# Changing a nanobody against a Nitrobacter DUF465 protein

The target, a DUF465 domain-containing protein from an unclassified Nitrobacter: MHHVLIQERTKQLISDLRGLIHLLDRNIQLAEKAQNSGIPNLDRLASARKLKGRKDALIATICRLR

The starting nanobody: DVQLVESGGGLVQPGGSLRLSCAASGDFFFMYIMGWYRQAPGKQRELVATISPLGRTEYADSVKGRFTISRDNAKNTVYLQMNSLRPEDTAVYYCNAKDVAKLLTDDGYWGQGTLVTVSS

Co-folded model of the target and the binder:
């Protein structure tokens, strides 16, 4: 019983974190679109790189949870 | 490097309501699991409610049906609506933020707490 509860909570957590990857991808696309819409903004490029780094860290966390 | 400030605590009669707020600093609030914990004198800190980045909530059995956690990512704020308050809800309430990218290595960030007293 205890082990089953931990496994189910972990599966739900992983599902939520995979959903967050999609949100991160949308935010990365928005940051990159601002660069493409005219005059590039170096702060927006740095923001996209920070978001990509956080996405990589999130993927690594998911892998360790499985 | 995340600061959390709770507000909304106070003295309330049994059966009353309070709404707690926790304002967070920083750029990545939307990636945090936000939570409310409480600690009564002489007791261990206990989980009250959590809300995931995508809005999934969990509650302690003792507060289900009476408390509601919510978040506003545009305002970097998490709320706890507390209804049908009881004397046993008296505690210092703490806001917690856990970065989902650091879940396995970090206890997260904590606020200073806000006191809730439920007394007739």
């Amino acid at each position: 019983m205890h082990h089953v509860l931990i496994q189910e909570r972990t599966k739900q957590l992983i599902s939520d974190l995979r959903g967050l990857i999609h949100l991160l991808d949308r935010n990365i696309q928005l940051a990159e679109k601002a660069q493409n819409s005219g005059i590039p903004n170096l702060d927006r490029l740095a923001s996209a790189r920070k978001l990509k780094g956080r996405k990589d860290a999130l993927i690594a966390t998911i892998c360790r949870l499985r | 490097d995340v600061q959390l400030v709770e507000s909304g605590g106070g003295l309330v009669q049994p059966g009353g309501s309070l709404r707690l707020s926790c304002a967070a600093s920083g750029d990545f609030f939307f990636m945090y699991i936000m939570g409310w914990y409480r600690q009564a004198p002489g007791k261990q800190r206990e989980l009250v409610a959590t809300i995931s980045p995508l809005g999934r909530t969990e509650y302690a059995d003792s507060v289900k049906g009476r408390f509601t956690i919510s978040r506003d990512n545009a305002k970097n704020t998490v709320y706890l609506q507390m209804n049908s308050l009881r004397p046993e809800d008296t505690a210092v309430y703490y806001c917690n933020a856990k970065d989902v990218a650091k879940l396995l290595t970090d206890d997260g960030y904590w606020g200073q707490g806000t006191l809730v007293t439920v007394s007739s």

The site is helical. Target Leu13, Leu17, Leu20, Leu23, Leu24, Leu51 and Leu58 offer a greasy surface, bordered by polar residues such as Gln12, Asp16, Arg54 and Thr61. All structures and outcomes here come from computer prediction, and none is confirmed by experiment.

Numbering is sequential along each chain. Changes always refer to the binder, and each variant is compared with the template, the best design so far.

## Y32Q, S52R, L103W

Q: Binder Tyr32 grazes target Arg54, Ser52 grazes Asp16, and Leu103 rests on Leu13. Would Y32Q, S52R and L103W hurt binding?

A: Yes, they are predicted to hurt. The variant has no reliable placement, so contacts cannot explain why.

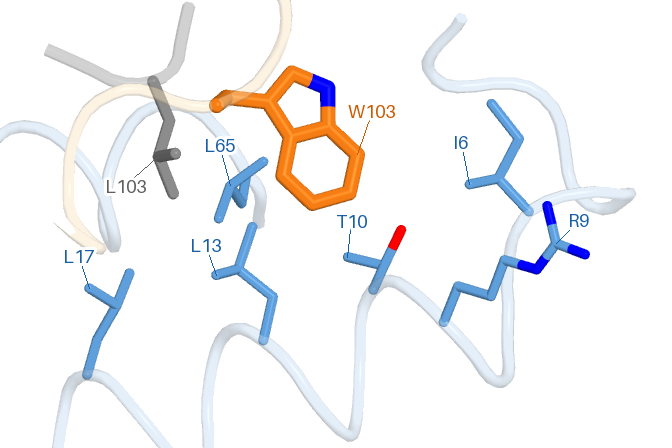
L103W near target Leu13, Leu17 and Leu65, with the old side chain gray, the new one orange and target residues blue. Throughout, dashed lines are the polar contacts of just the one model drawn; only those that persist from model to model count as bonds in the text.

## F30W, V100W, L103F

Q: Binder Phe30 covers target Leu20, Leu23 and Leu24, Val100 meets Leu17 and Leu58, and Leu103 meets Leu13. Do F30W, V100W and L103F gain or lose affinity?

A: They lose predicted affinity, and the binding geometry is uncertain. Each side chain grows, so crowding is possible.

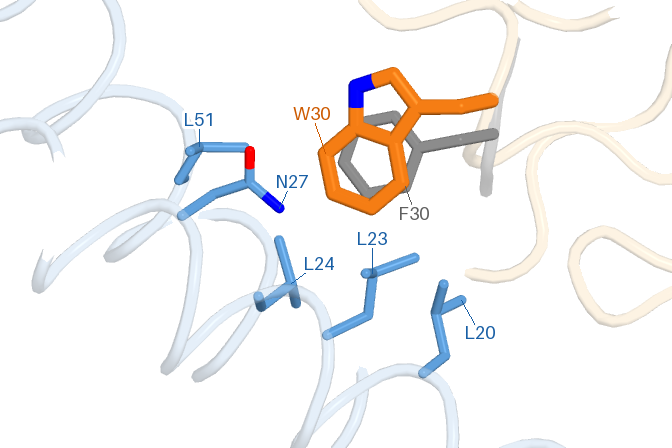
F30W beside target Leu20, Leu23 and Leu24.

## R56K, L103I, L104K

Q: Binder Arg56 lies against target Gln12 and Asp16, Leu103 against Leu13, and Leu104 against Arg64. Do R56K, L103I and L104K leave affinity intact?

A: No, modelled affinity drops, with no dependable structure. Lys104 might repel target Arg64, but its effect is not isolated.

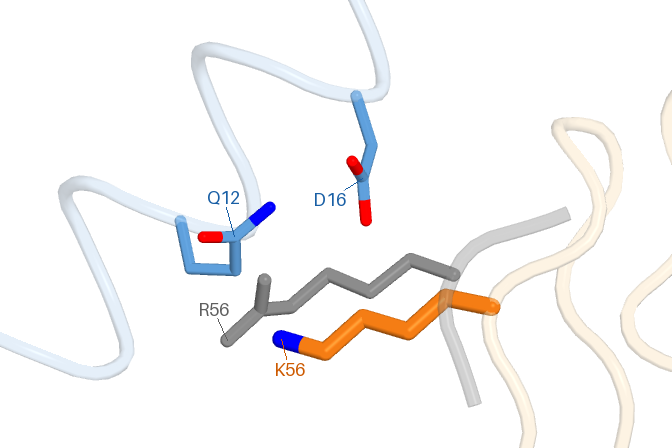
R56K beside target Gln12 and Asp16.

## R56S, D99Q, L104F

Q: Binder Arg56 touches target Gln12 and Asp16, Asp99 forms a salt bridge with Arg54, and Leu104 touches Arg64. Would skipping R56S, D99Q and L104F mean missing a better binder?

A: No, predicted binding declines and the placement is unclear. Neutral glutamine cannot keep the salt bridge, which may contribute.

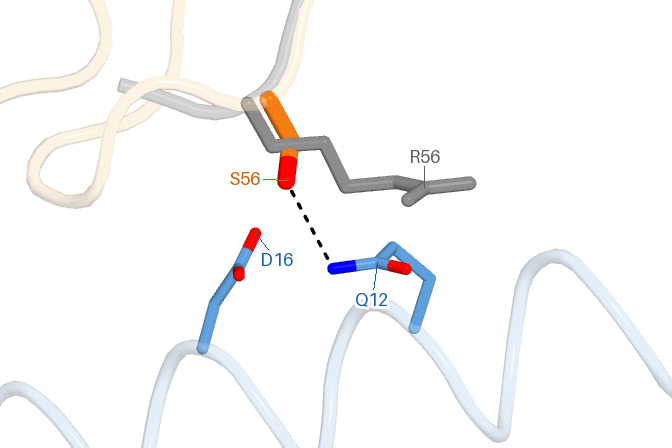
R56S beside target Gln12 and Asp16.

## F30M, L54Y, R56Y

Q: Binder Phe30 sits on target Leu20, Leu23 and Leu24, Leu54 on Gly19, and Arg56 on Gln12 and Asp16. Would F30M, L54Y and R56Y be preferred over the template?

A: No, the template is expected to bind better. Without a trustworthy structure, the cause stays open.

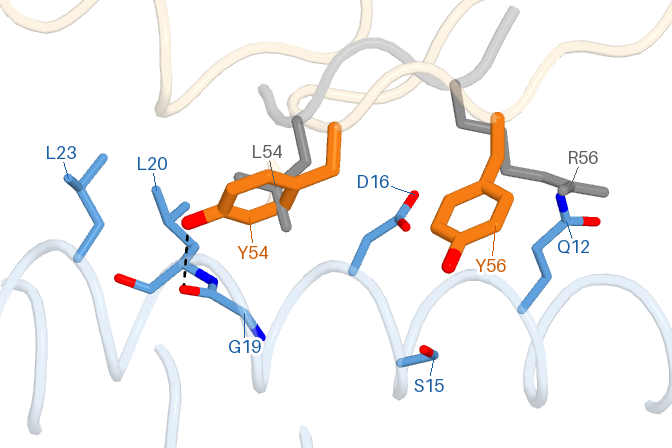
L54Y and R56Y near target Gln12, Asp16 and Gly19.

## M31I

Q: Binder Met31 spans target Leu20, Leu24 and Arg54. Does M31I help or harm?

A: It harms predicted binding, and no convincing arrangement emerges. Isoleucine branches near the backbone and probably lacks methionine's flexible reach.

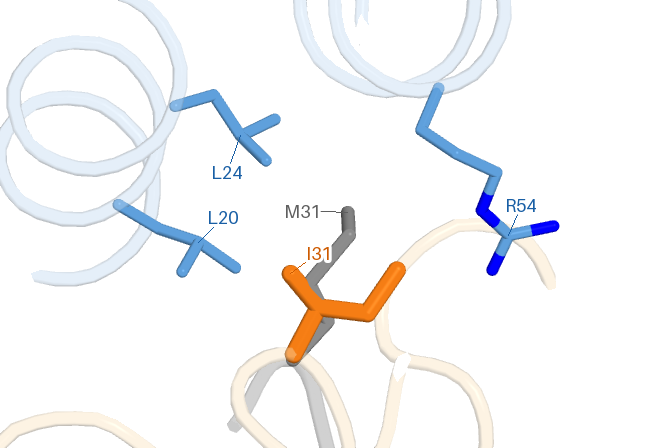
M31I beside target Leu20, Leu24 and Arg54.

## F28W, Y32F, R56L

Q: Binder Phe28 lies on target Lys50, Leu51 and Arg54, Tyr32 skims Arg54, and Arg56 meets Gln12 and Asp16. Would F28W, Y32F and R56L hurt binding?

A: No, they should help, by prediction, and this becomes the template. Trp28 keeps the same partners, Phe32 has no lasting target contact, and Leu56 retains Gln12.

Elsewhere, binder Ser52 and the Leu54 backbone gain hydrogen bonds to target Asp16, and Glu58 reaches Arg9, while Phe30 leaves Leu23 and Leu103 leaves Leu13. The hydrogen bonds may explain the gain, but no single change can claim it.

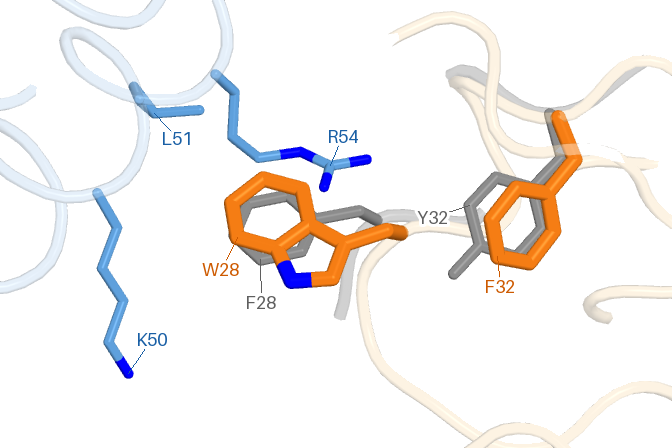
F28W and Y32F near target Lys50, Leu51 and Arg54.

## F30R, E58I, V100I

Q: Binder Phe30 now contacts target Leu20 and Leu24, Glu58 contacts Arg9, and Val100 contacts Leu17 and Leu58. Do F30R, E58I and V100I gain or lose affinity?

A: They lose a great deal of predicted affinity, and the fit is unresolved. Putting charged Arg30 against leucines is one plausible cost.

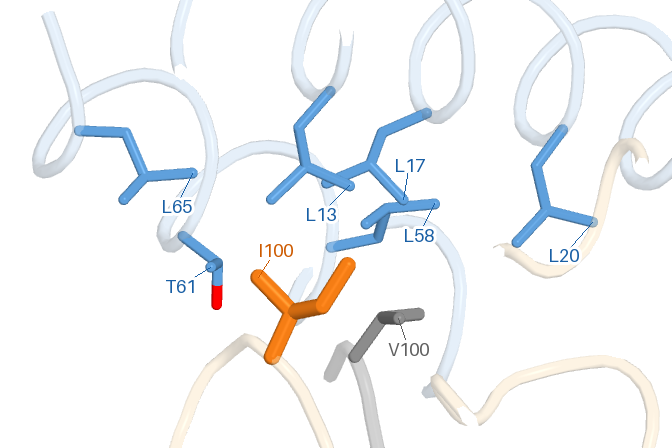
V100I near target Leu17, Leu20 and Leu58, with the variant laid onto the earlier design's pose.

## P53L, A101S, L104M

Q: Binder Pro53 touches target Leu17 and Leu20, and Leu104 touches Arg64. Ala101 rests on Ala57, its backbone hydrogen-bonded to Thr61. Do P53L, A101S and L104M leave affinity intact?

A: No, computed affinity falls sharply, with no reliable placement. Losing proline may loosen its loop, and serine may suit a nonpolar spot poorly.

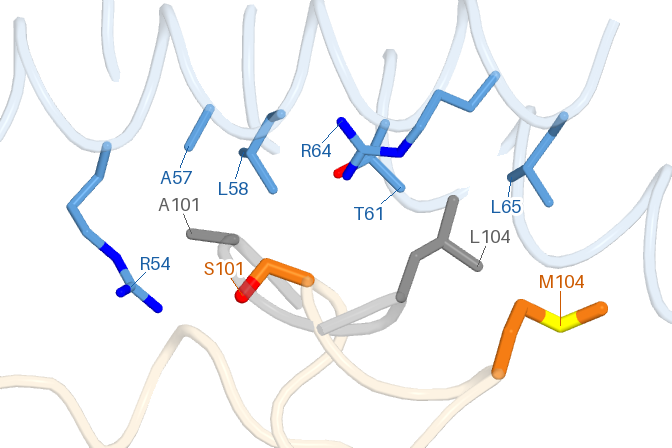
A101S and L104M near target Ala57, Thr61 and Arg64.

## A101L

Q: Binder Ala101 offers target Ala57 just a methyl group and bonds to Thr61 through its backbone. Would skipping A101L mean missing a better binder?

A: No, it is predicted to bind about the same, so the template stays. Leu101 keeps both contacts and adds target Leu58, but binder Trp28 loses Lys50 and Met31 loses Leu24. These effects may cancel.

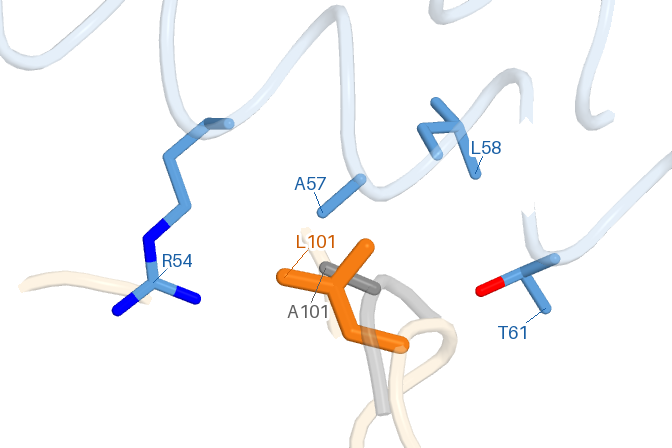
A101L beside target Ala57, Leu58 and Thr61.

## A101V

Q: Binder Ala101 still meets target Ala57 and Thr61. Would A101V be preferred over the template?

A: Yes, it binds better in the model and is carried forward. Val101 keeps those contacts and adds target Arg54 and Leu58. Valine seems to fill space that alanine leaves empty, without the disturbance the longer leucine brings.

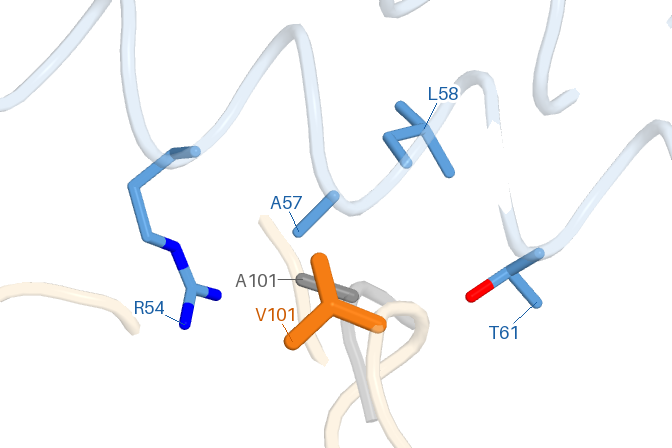
A101V beside target Arg54, Ala57, Leu58 and Thr61.

## W28F, S52F, L56R

Q: Binder Trp28 lies on target Lys50, Leu51 and Arg54, Ser52 hydrogen-bonds to Asp16, and Leu56 touches Gln12 and Leu13. Do W28F, S52F and L56R help or harm?

A: They help predicted binding and form the new template. Phe28 keeps target Leu51 and Arg54, Phe52 covers Leu13 and Asp16, and Arg56 touches Gln12 and forms a salt bridge with Asp16.

Binder Phe30 regains target Leu23, and Leu54 and Val100 reach Leu20. Ile33 leaves Leu13, Pro53 leaves Leu17, and the Leu54 backbone bond disappears. Extra nonpolar packing and the charge pair plausibly outweigh the lost hydrogen bonds.

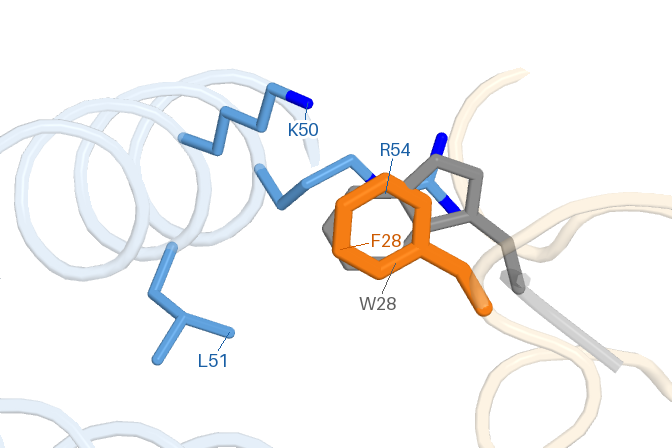
W28F beside target Lys50, Leu51 and Arg54.

## R56K

Q: Binder Arg56 touches target Gln12 and pairs with Asp16. Would R56K hurt binding?

A: Yes, it is predicted to hurt. Lys56 only brushes those residues, binder Phe52 loses Leu13 and Asp16, and Leu103 loses Leu13. Charge alone seems insufficient here, and arginine's longer reach and broad tip may steady its neighbors.

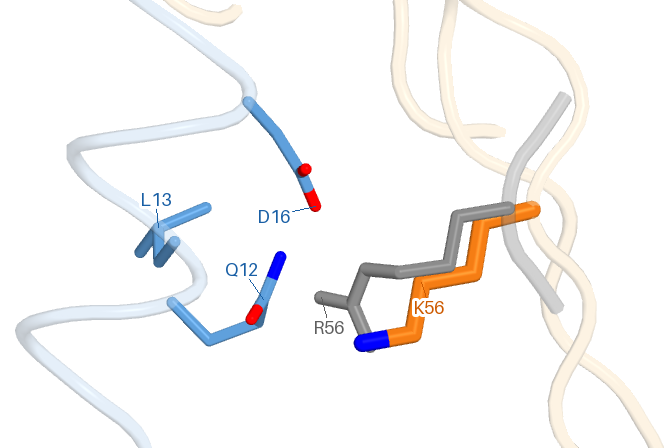
R56K near target Gln12, Leu13 and Asp16.

## M31V

Q: Binder Met31 bridges target Leu20, Leu24 and Arg54. Does M31V gain or lose affinity?

A: It loses heavily in predicted affinity. Val31 reaches only target Leu20. Binder Leu54 loses Leu20 and Val101 loses Arg54, though Arg56 adds packing on Asp16. As with isoleucine, a shorter, branched side chain probably cannot span this spot.

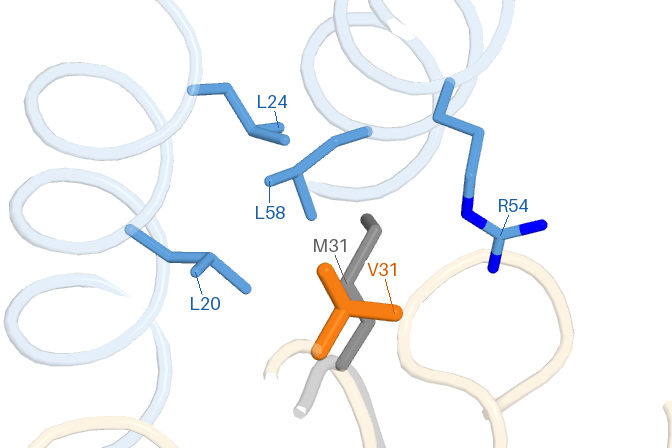
M31V near target Leu20, Leu24 and Arg54.

## P53M, R56Y, V100N

Q: Binder Pro53 touches target Leu20, Arg56 meets Gln12 and Asp16, and Val100 nestles among Leu17, Leu20 and Leu58. Do P53M, R56Y and V100N leave affinity intact?

A: No, expected affinity drops steeply, and the geometry is doubtful. Losing the salt bridge and putting polar asparagine among leucines could both contribute.

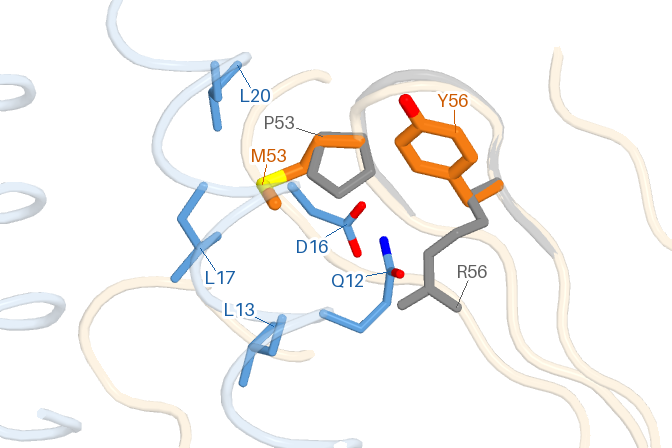
R56Y and P53M near target Gln12, Asp16 and Leu20, with the variant laid onto the earlier design's pose.

## P53W, R56K, L104A

Q: Binder Pro53 rests on target Leu20, Arg56 engages Gln12 and Asp16, and Leu104 lies along Arg64 and Leu65. Would skipping P53W, R56K and L104A mean missing a better binder?

A: No, predicted binding declines greatly. Trp53 spreads over target Asp16, Leu17 and Leu20, Lys56 keeps only the salt bridge, and Ala104 merely grazes Leu65. Binder Leu103 gains Leu17, but Phe30 loses Leu20, and Phe52 loses Leu13 and Asp16. Tryptophan may displace its neighbors, although R56K alone also dislodges Phe52.

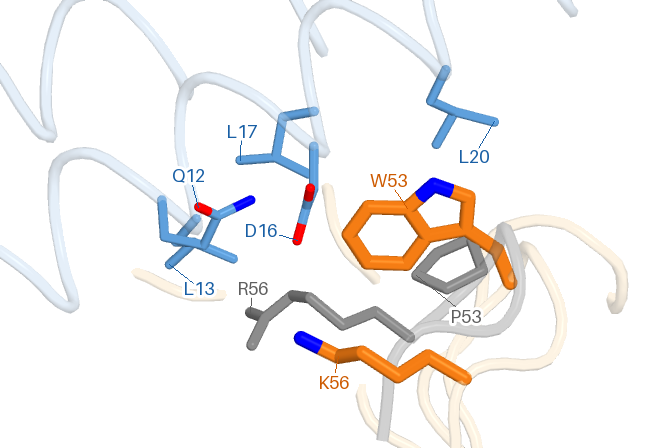
P53W and R56K near target Asp16, Leu17 and Leu20.

## F28E, L54P, L103P

Q: Binder Phe28 contacts target Leu51 and Arg54, Leu54 contacts Gly19 and Leu20, and Leu103 contacts Leu13. Would F28E, L54P and L103P be preferred over the template?

A: No, the template is predicted to bind far better, and the variant has no credible placement. The changes remove nonpolar surface, and the prolines may distort the loops.

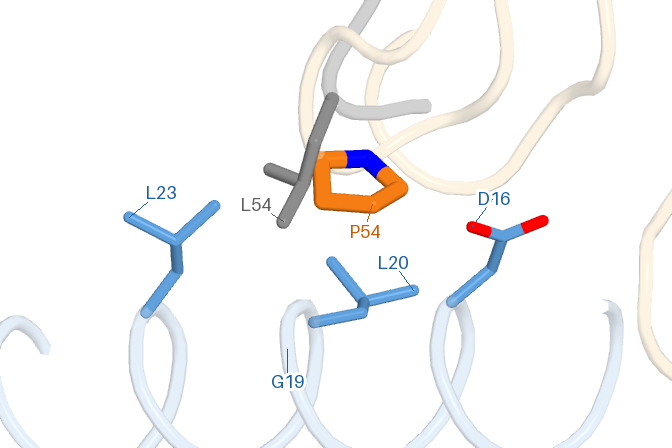
L54P near target Gly19 and Leu20.

## What the target wants

The best design carries Y32F, S52F and A101V, with Phe28 and Arg56 restored: DVQLVESGGGLVQPGGSLRLSCAASGDFFFMFIMGWYRQAPGKQRELVATIFPLGRTEYADSVKGRFTISRDNAKNTVYLQMNSLRPEDTAVYYCNAKDVVKLLTDDGYWGQGTLVTVSS

Its modelled interface is confident, and it is predicted to bind far better than the start.

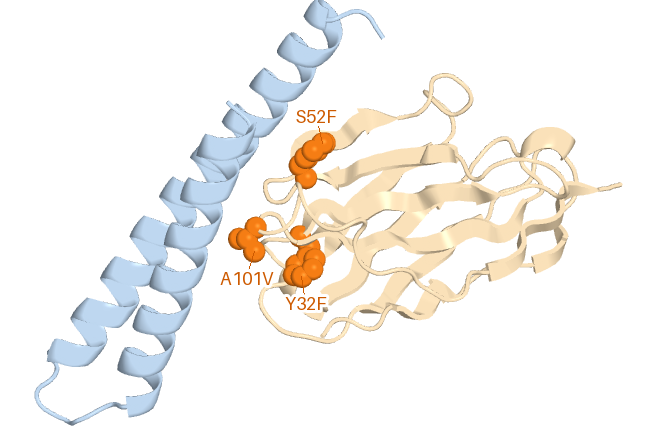
The final complex, with the target pale blue, the binder pale orange and side chains that differ from the start as orange spheres.

The predictions favor nonpolar cover for the target's leucines, supplied by binder Phe28, Phe30, Phe52, Pro53, Leu54, Val100, Leu103 and Leu104. At the edges, they favor complementary charges: binder Arg56 with target Asp16, and binder Asp99 with target Arg54.

Single changes give the clearest evidence, favoring long, flexible methionine at binder position 31, compact valine at 101, and arginine over lysine at 56. The predictions argue against shorter, branched residues at 31. More tentatively, since these changes come in groups, they discourage polar residues against the leucines, extra bulk at 100 or 103, and replacing Pro53.